Tuning a nanobody against a bacterial DUF3343 protein

The target, a bacterial DUF3343 domain-containing protein: MPAATDRPAPTGSLLLLFETTHAAMEAEEQIINSGFWCDVVPRPPEVAAALCGLAIEINTADREDVSGILAKAGIEFEPYPRKGEGDA

The starting binder, a nanobody (VHH): DVQLVESGGGVVQPGGSLRLSCVASGYTSGITSIGWYRQAPGKEREKVAHILIDGTITYADSAKGRFTISRDESKNTVYLQMNSLRPEDTAAYYCRAFIPFERVEYWGQGTLVTVSS

Modelled complex:
Amino acid sequence: MPAATDRPAPTGSLLLLFETTHAAMEAEEQIINSGFWCDVVPRPPEVAAALCGLAIEINTADREDVSGILAKAGIEFEPYPRKGEGDA
Amino acid sequence: DVQLVESGGGVVQPGGSLRLSCVASGYTSGITSIGWYRQAPGKEREKVAHILIDGTITYADSAKGRFTISRDESKNTVYLQMNSLRPEDTAAYYCRAFIPFERVEYWGQGTLVTVSS
């Protein structure tokens, strides 16, 4: 029985925002190749247009590991919490 | 298809030890990263320990010095040795595998650990 997980994602997810499309694409590759799930999504509309139009979604539980991976690769990003646990 | 089955949970007194097992069954191939997460009632799921694709091991701060993740490749099994258990370690413990080629993560059904007097 092939399955995406049948368990819900963590109650919060974290978006990673980037200045350039190149940085976002490189970040996706680093995250996947290190062994973590991520998804490429549109930048939230309320975020400044000067940033890249793509963001990367990760599980909040993976924040520390992913941050370390990107820092080691020299990829700058800005974390942006998604709506979830009571956030407006 | 990959299936992960956790075992080894139970009720233990504070200061006690448990060893969790995660057996991968079904079709497994290629490079994977694998780790343990836990979720207490009403709380978000959190990382406990990972073995990354390159073999690097990482722990959550709450696990360092008390928990040890290890792997027996011949048995497709990953273990979590939990020592010096505390009531705040009470949670369902989940095994997760991620396969970069498929870009898919697999989760086990969880095993319950209760640390109580």
């Amino acid at each position: 029985m092939p399955a995406a997980t049948d368990r819900p994602a963590p109650t919060g997810s974290l978006l990673l925002l980037f200045e350039t499309t190149h940085a976002a694409m490189e970040a996706e590759e680093q995250i996947i190749n290190s062994g973590f799930w991520c998804d490429v999504v549109p930048r939230p509309p309320e975020v400044a247009a000067a940033l890249c139009g793509l963001a990367i979604e990760i599980n909040t539980a993976d924040r520390e590991d992913v941050s370390g991976i990107l820092a080691k690769a020299g990829i700058e990003f800005e974390p942006y919490p998604r709506k979830g646990e009571g956030d407006a | 298809d990959v299936q992960l089955v956790e075992s080894g949970g139970g009720v233990v007194q504070p200061g006690g030890s448990l060893r969790l097992s995660c057996v991968a069954s079904g079709y497994t191939s290629g490079i994977t990263s694998i780790g343990w997460y836990r979720q207490a009632p009403g709380k978000e799921r959190e990382k406990v320990a990972h073995i990354l694709i390159d073999g690097t091991i990482t722990y959550a701060d709450s696990a360092k010095g008390r928990f040890t993740i290890s792997r027996d490749e011949s048995k497709n099994t990953v273990y979590l040795q939990m020592n010096s258990l505390r009531p705040e370690d009470t949670a369902a413990y989940y095994c997760r595998a991620f396969i970069p080629f498929e870009r898919v993560e697999y989760w086990g059904q969880g095993t319950l650990v209760t640390v109580s007097s």

The site centers on the target's G35, F36 and W37 loop. It follows a helix bearing E28, I32 and S34, and lies near another bearing A61, D62 and D65. The nanobody meets this surface with all three CDR loops and part of its framework. Residues are numbered sequentially along each chain, not by an antibody scheme.

Every structure and binding outcome here is computed rather than measured. Each variant is compared with the parent, the best design so far, which stays in place unless a variant beats it.

Problem. The binder's R103, in CDR3, forms a salt bridge with target E28 and rests against I32. Briefly, what does R103→Y do to binding?

Solution. It is predicted to impair it. No reliable pose emerges, so the new contacts are unknown. Tyrosine removes the charge and adds a rigid ring, and this variant cannot tell us which matters.

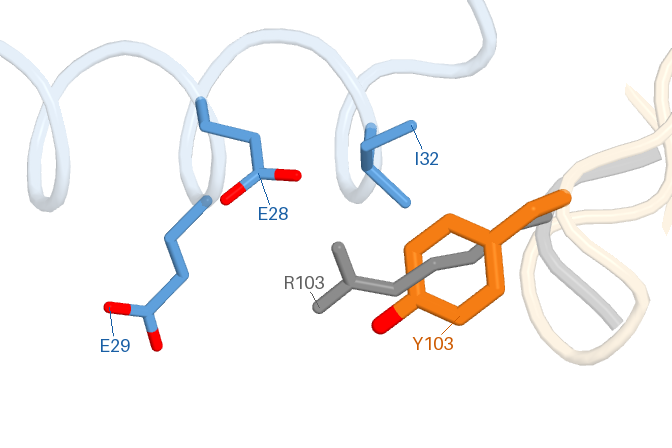
R103→Y near target E28, E29 and I32, with the old side chain gray, the new one orange and target residues blue. The close-ups each come from a single predicted structure, whose polar contacts are dashed; some don't hold up in repeat predictions, and the text doesn't count them.

Problem. In CDR1, S33 lies against target G35 and hydrogen-bonds to its backbone. Could S33→T cost the binder some grip?

Solution. Yes, the predicted grip loosens, and the pose becomes uncertain. Threonine keeps the hydroxyl, but its extra methyl may not fit so close to the target's backbone.

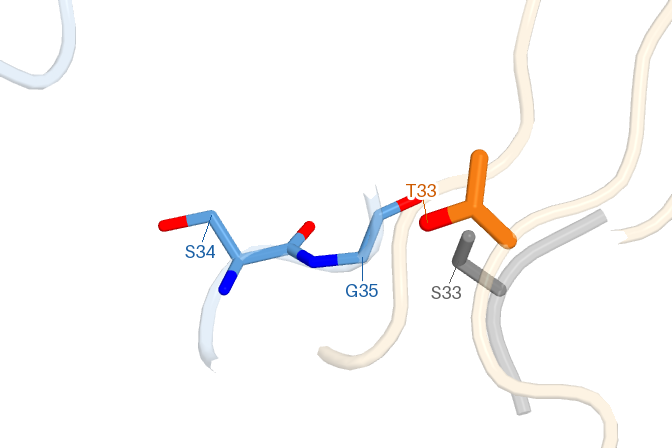
S33→T beside target S34 and G35.

Problem. The binder's H50 and L52, in CDR2, both contact target F36, and H50 hydrogen-bonds to D65. What is the expected outcome of H50→T + L52→I?

Solution. Binding is likely impaired, with no trustworthy pose. Threonine may be too short to replace histidine's contacts, but the two changes cannot be judged separately.

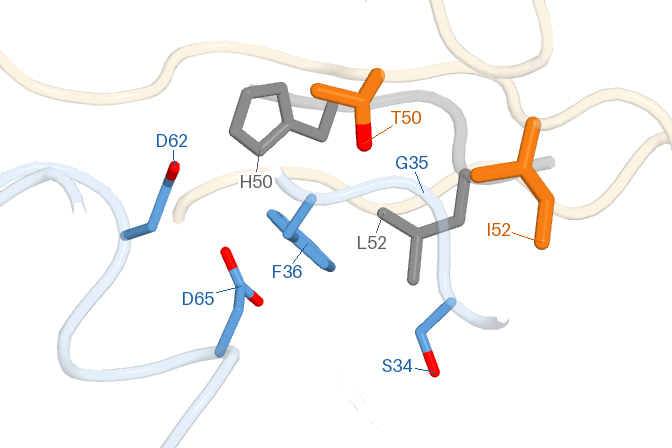
H50→T + L52→I with target S34, G35, F36, D62 and D65.

Problem. The binder's S33 bonds to the backbone of target G35, while P100, in CDR3, only grazes I32. Would S33→G + P100→S bind better or worse than the parent?

Solution. Far worse, by prediction, and the model settles on no placement. Glycine gives up the hydroxyl, and both changes allow more backbone motion, so either could contribute.

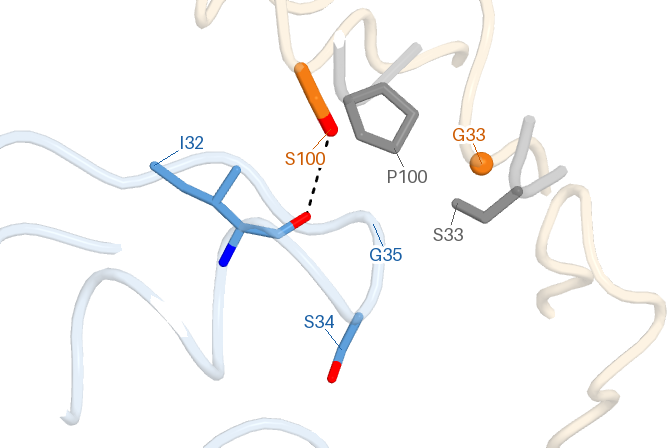
S33→G + P100→S near target I32, S34 and G35.

Problem. In CDR3, F98 nestles against target I32, G35, F36 and W37. Is it fair to say that F98→D outperforms the parent?

Solution. No, it is predicted to underperform badly, without a dependable pose. A short, charged side chain probably cannot cover this largely nonpolar patch as a ring does.

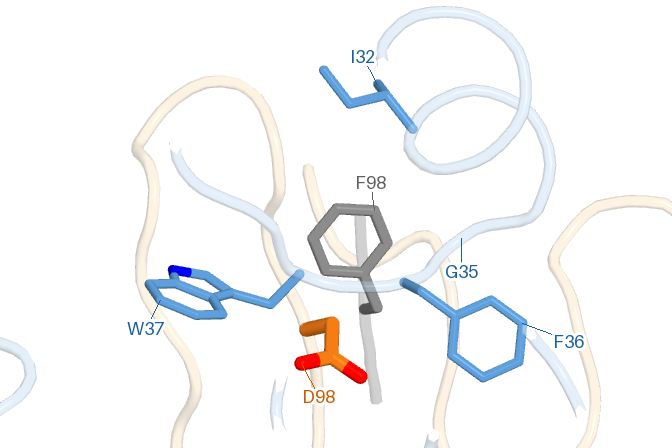
F98→D with target I32, G35, F36 and W37.

Problem. The binder's P100 makes only glancing contact with target I32. Does P100→T undermine what the parent does well?

Solution. Yes, modelled binding falls and the pose is in doubt. So light a contact does not explain the loss, which may instead involve the shape of CDR3.

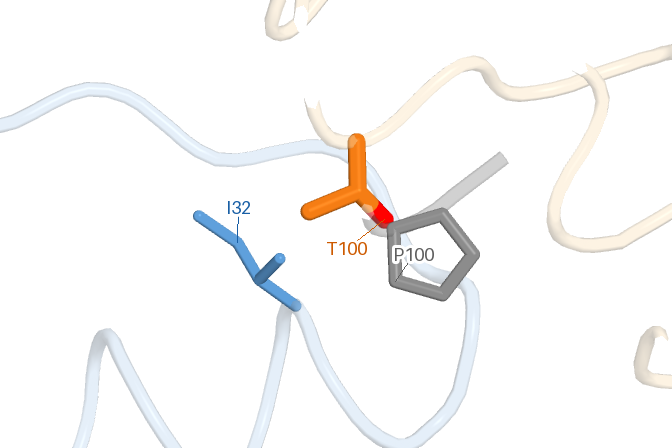
P100→T beside target I32.

Problem. The binder's F98 covers target I32 and the G35 to W37 loop, and R103 pairs with E28 and touches I32. In brief, how does F98→S + R103→Y affect binding?

Solution. It greatly impairs predicted binding, leaving no credible pose. R103→Y is already unfavorable alone, and losing the ring at 98 plausibly adds to the damage.

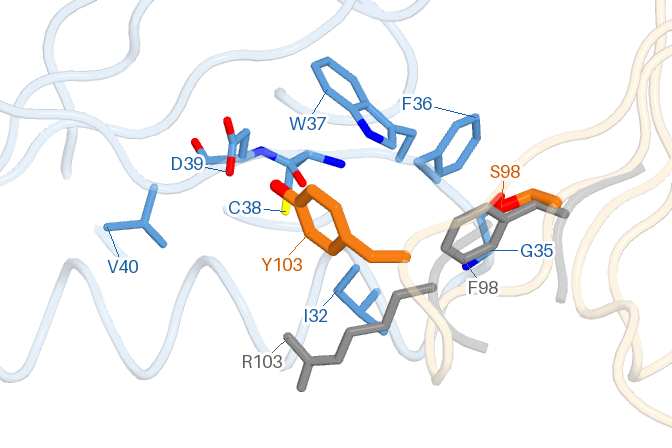
F98→S + R103→Y laid onto the parent's pose, with target I32 and G35 through V40.

Problem. The binder's P100 sits just within reach of target I32. Could P100→I weaken the binder's hold?

Solution. Yes, the computed hold loosens greatly, and the pose is unresolved. Like threonine, isoleucine branches right next to the backbone, which may suit this part of CDR3 poorly.

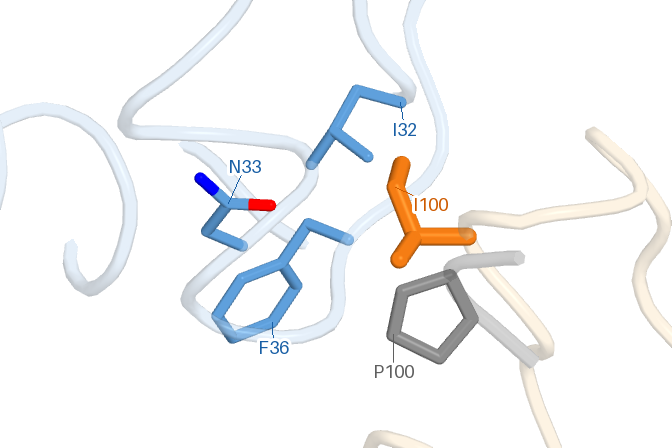
P100→I laid onto the parent's pose, with target I32, N33 and F36.

Problem. Late in CDR3, E105 leans on target W37. What outcome is expected for E105→Y?

Solution. Binding is likely comparable, so the parent stays. Y105 contacts target F36 and W37 and hydrogen-bonds to D62 and the W37 backbone. The pose shifts: binder R103 gains a backbone hydrogen bond to W37, L52 trades F36 for S34, Y37 leaves A61, and I53 leaves S34. The gains and losses seem to cancel.

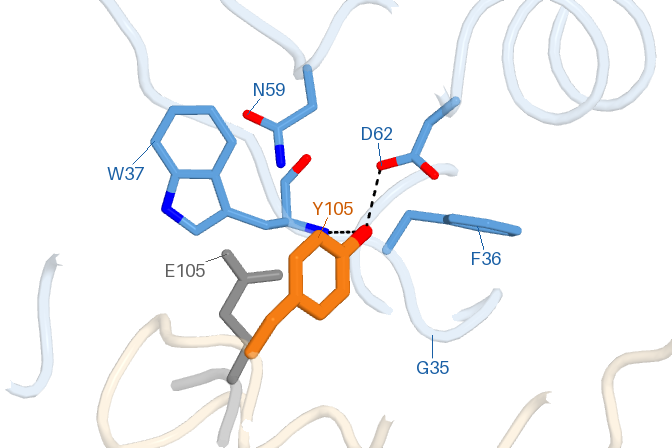
E105→Y with target G35, F36, W37, N59 and D62.

Problem. The binder's S33 hydrogen-bonds to the target's G35 backbone, and L52 rests on F36. If you ordered S33→D + L52→M, should you expect better or worse binding?

Solution. Much worse; predicted binding drops and no convincing pose appears. Aspartate may be a poor partner for the backbone at such close range, though methionine could share the blame.

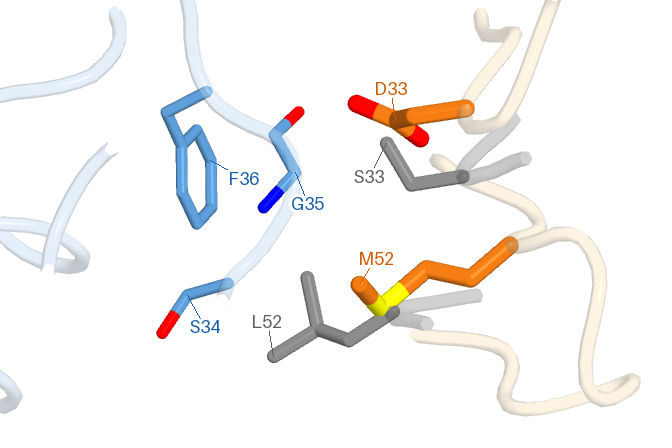
S33→D + L52→M near target S34, G35 and F36.

Problem. The ring of binder F98 spans target I32, G35, F36 and W37. Does F98→V outperform the parent?

Solution. No, it falls far short in the prediction, with no reliable placement. Being hydrophobic is evidently not enough, perhaps because valine lacks the reach and flat face of phenylalanine.

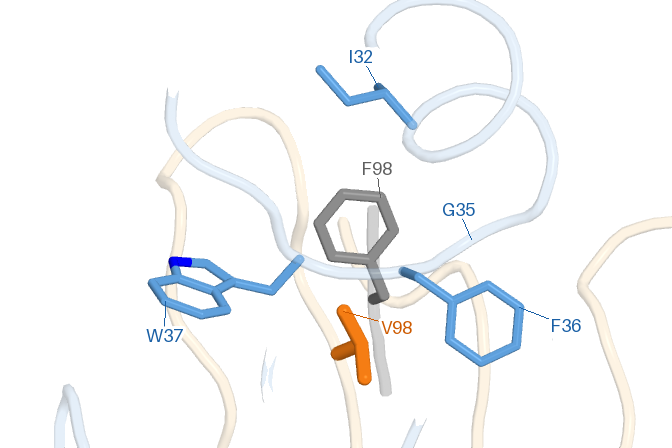
F98→V with target I32, G35, F36 and W37.

Problem. The binder's F98 lies among target I32, G35 and the aromatic F36 and W37. Does F98→W undercut the parent's performance?

Solution. Yes, predicted binding declines, though less than with aspartate or valine, and the pose is uncertain. An aromatic ring may preserve some of the fit, while tryptophan is probably too bulky.

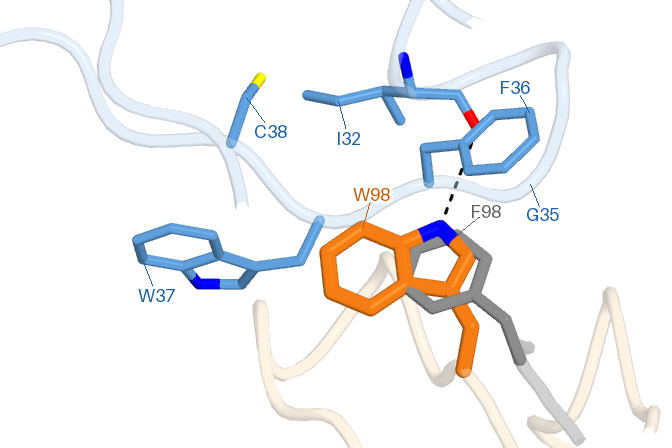
F98→W with target I32, G35, F36, W37 and C38.

Problem. Take binder F98 again, with its contacts to target I32 and G35 through W37. In short, what does F98→N do?

Solution. It sharply impairs modelled binding, and no firm pose is found. Neutral asparagine fares about as poorly as aspartate, suggesting that the missing ring matters more than charge.

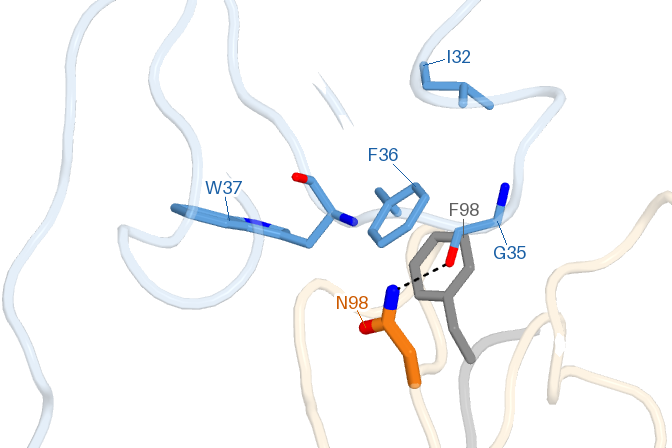
F98→N with target I32, G35, F36 and W37.

Problem. The binder's E105 rests against target W37. Could E105→Q cost it some grip?

Solution. No, the predicted grip tightens, and this variant becomes the parent. Q105 keeps the W37 contact and hydrogen-bonds to target N59. Binder Y37 now also presses on D62, while I53 loses contact with G35 and T58 loses its bond to D65. The amide probably helps by offering a hydrogen-bond donor and removing a negative charge near an acidic surface.

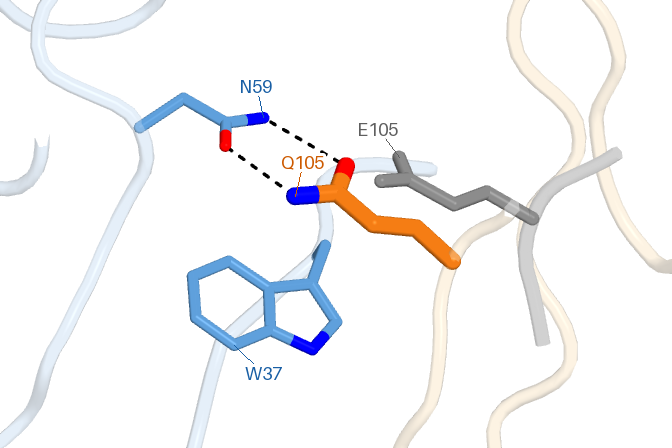
E105→Q with target W37 and N59.

Problem. In the new parent, binder L52 lies against target S34 and G35. What is the expected outcome of L52→V?

Solution. Binding is likely improved, and the change joins Q105 in the parent. V52 only brushes S34, but binder H50 gains a hydrogen bond to the G35 backbone. The shorter side chain may let its neighbor settle closer to the target's loop.

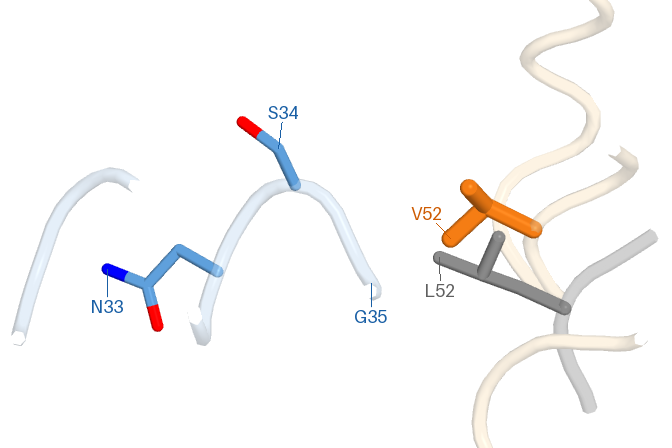
L52→V near target N33, S34 and G35.

Problem. The binder's R103 now has its salt bridge to target E28 and a backbone hydrogen bond to W37. Would R103→Q bind better or worse?

Solution. Neither; predicted binding is about the same, and the parent keeps arginine. Q103 loses both interactions and merely skims W37. The salt bridge thus seems dispensable in this parent, hinting that tyrosine's earlier trouble came from its ring.

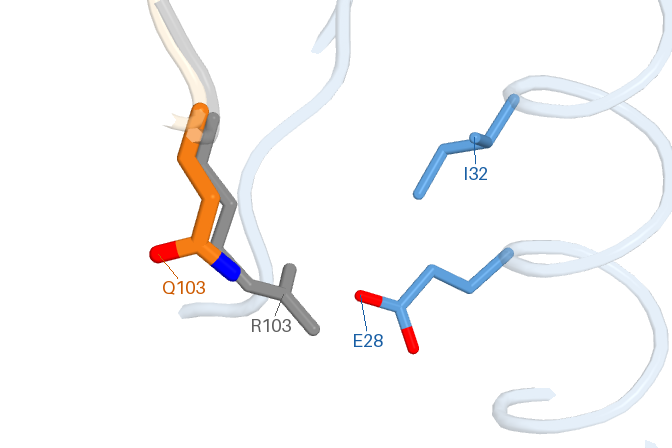
R103→Q with target E28 and I32.

Problem. The binder's P100 still makes only faint contact with target I32. Is it true that P100→V outperforms the parent?

Solution. No, it is predicted to underperform. V100 sits more fully against I32, but binder R96 loses its hydrogen bond to the G35 backbone. As with threonine and isoleucine, a branch next to the backbone may disturb CDR3.

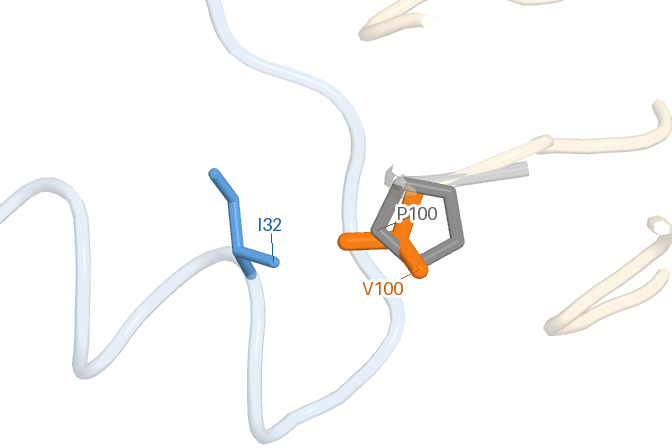
P100→V beside target I32.

Problem. In CDR3, P100 grazes target I32 and V104 grazes W37. Does P100→A + V104→R undermine what the parent does well?

Solution. No, the prediction has it building on the parent, and both changes are carried forward. A100 and R104 touch the same residues just as lightly, and binder R103 loses its backbone bond to W37, so contacts do not explain the gain. Alanine may suit the loop, or arginine may complement the acidic target; neither is tested alone.

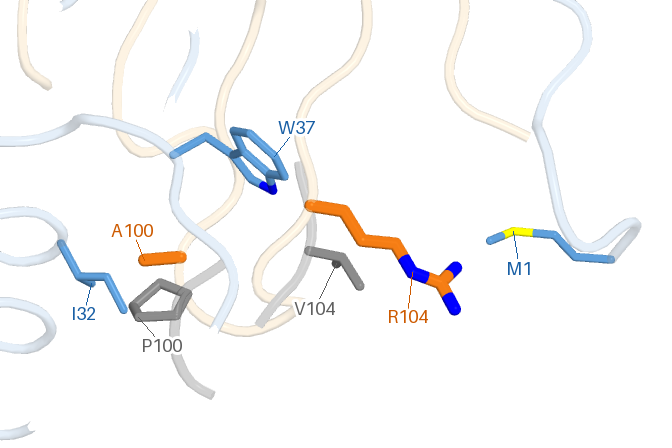
P100→A + V104→R with target M1, I32 and W37.

Problem. The binder's Q105 contacts target W37 and hydrogen-bonds to N59. Briefly, what does Q105→F do to binding?

Solution. It greatly impairs predicted binding, and glutamine stays. F105 still meets W37 but cannot bond to N59. Binder Y37 loses its packing against D62, although R103 regains its backbone bond to W37. This position seems to want a polar group, which tyrosine has and phenylalanine lacks.

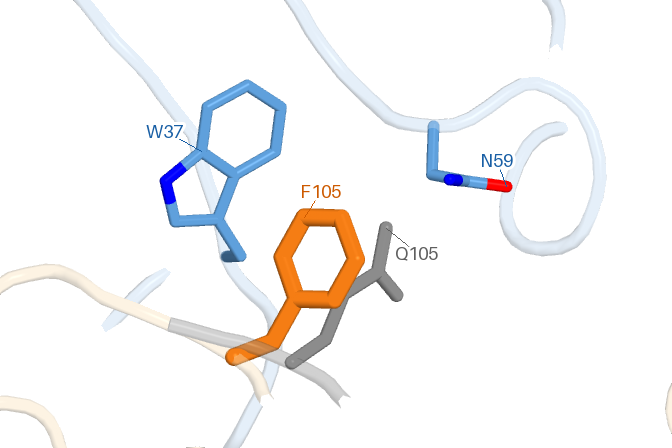
Q105→F with target W37 and N59.

The best design overall carries L52→V + P100→A + V104→R + E105→Q. It is predicted to bind far better than the starting nanobody, and its modelled interface is confident.

Its sequence: DVQLVESGGGVVQPGGSLRLSCVASGYTSGITSIGWYRQAPGKEREKVAHIVIDGTITYADSAKGRFTISRDESKNTVYLQMNSLRPEDTAAYYCRAFIAFERRQYWGQGTLVTVSS

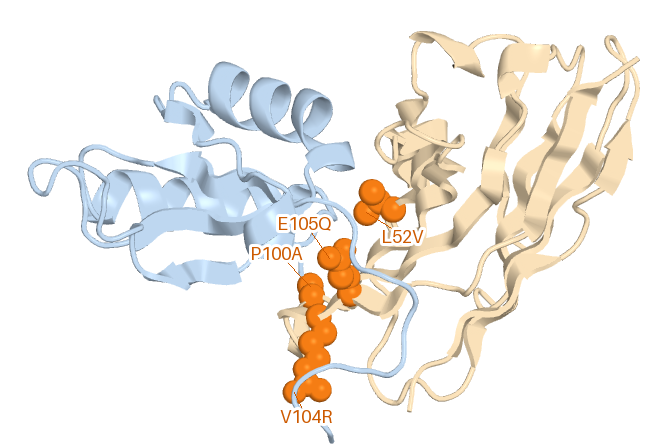
The final complex, with the target pale blue, the binder pale orange and the side chains that differ from the start as orange spheres.

What does this target want from a binder? The predictions favor a close fit around its G35 to W37 loop. Phenylalanine at binder position 98 covers that loop and I32, and every replacement tried, smaller or larger, does worse. Binder S33 and H50 hydrogen-bond to the G35 backbone, with the small V52 nearby. At 105 the predictions favor a neutral amide that lies on target W37 and reaches N59.

The acidic side of the site is met by binder R96 and Y37 at target D62, and by K47 at D65, while framework R45 and W107 rest on target T11. These stay unchanged throughout, so their importance is inferred from contacts alone. Position 103 accepts arginine or glutamine, and A100 with R104 is favored as a pair.

The predictions argue against threonine at 33, tyrosine at 103, phenylalanine at 105, and threonine, valine or isoleucine at 100. They also caution against adding contact for its own sake: V100 touches the target more and does worse, while V52 touches it less and does better.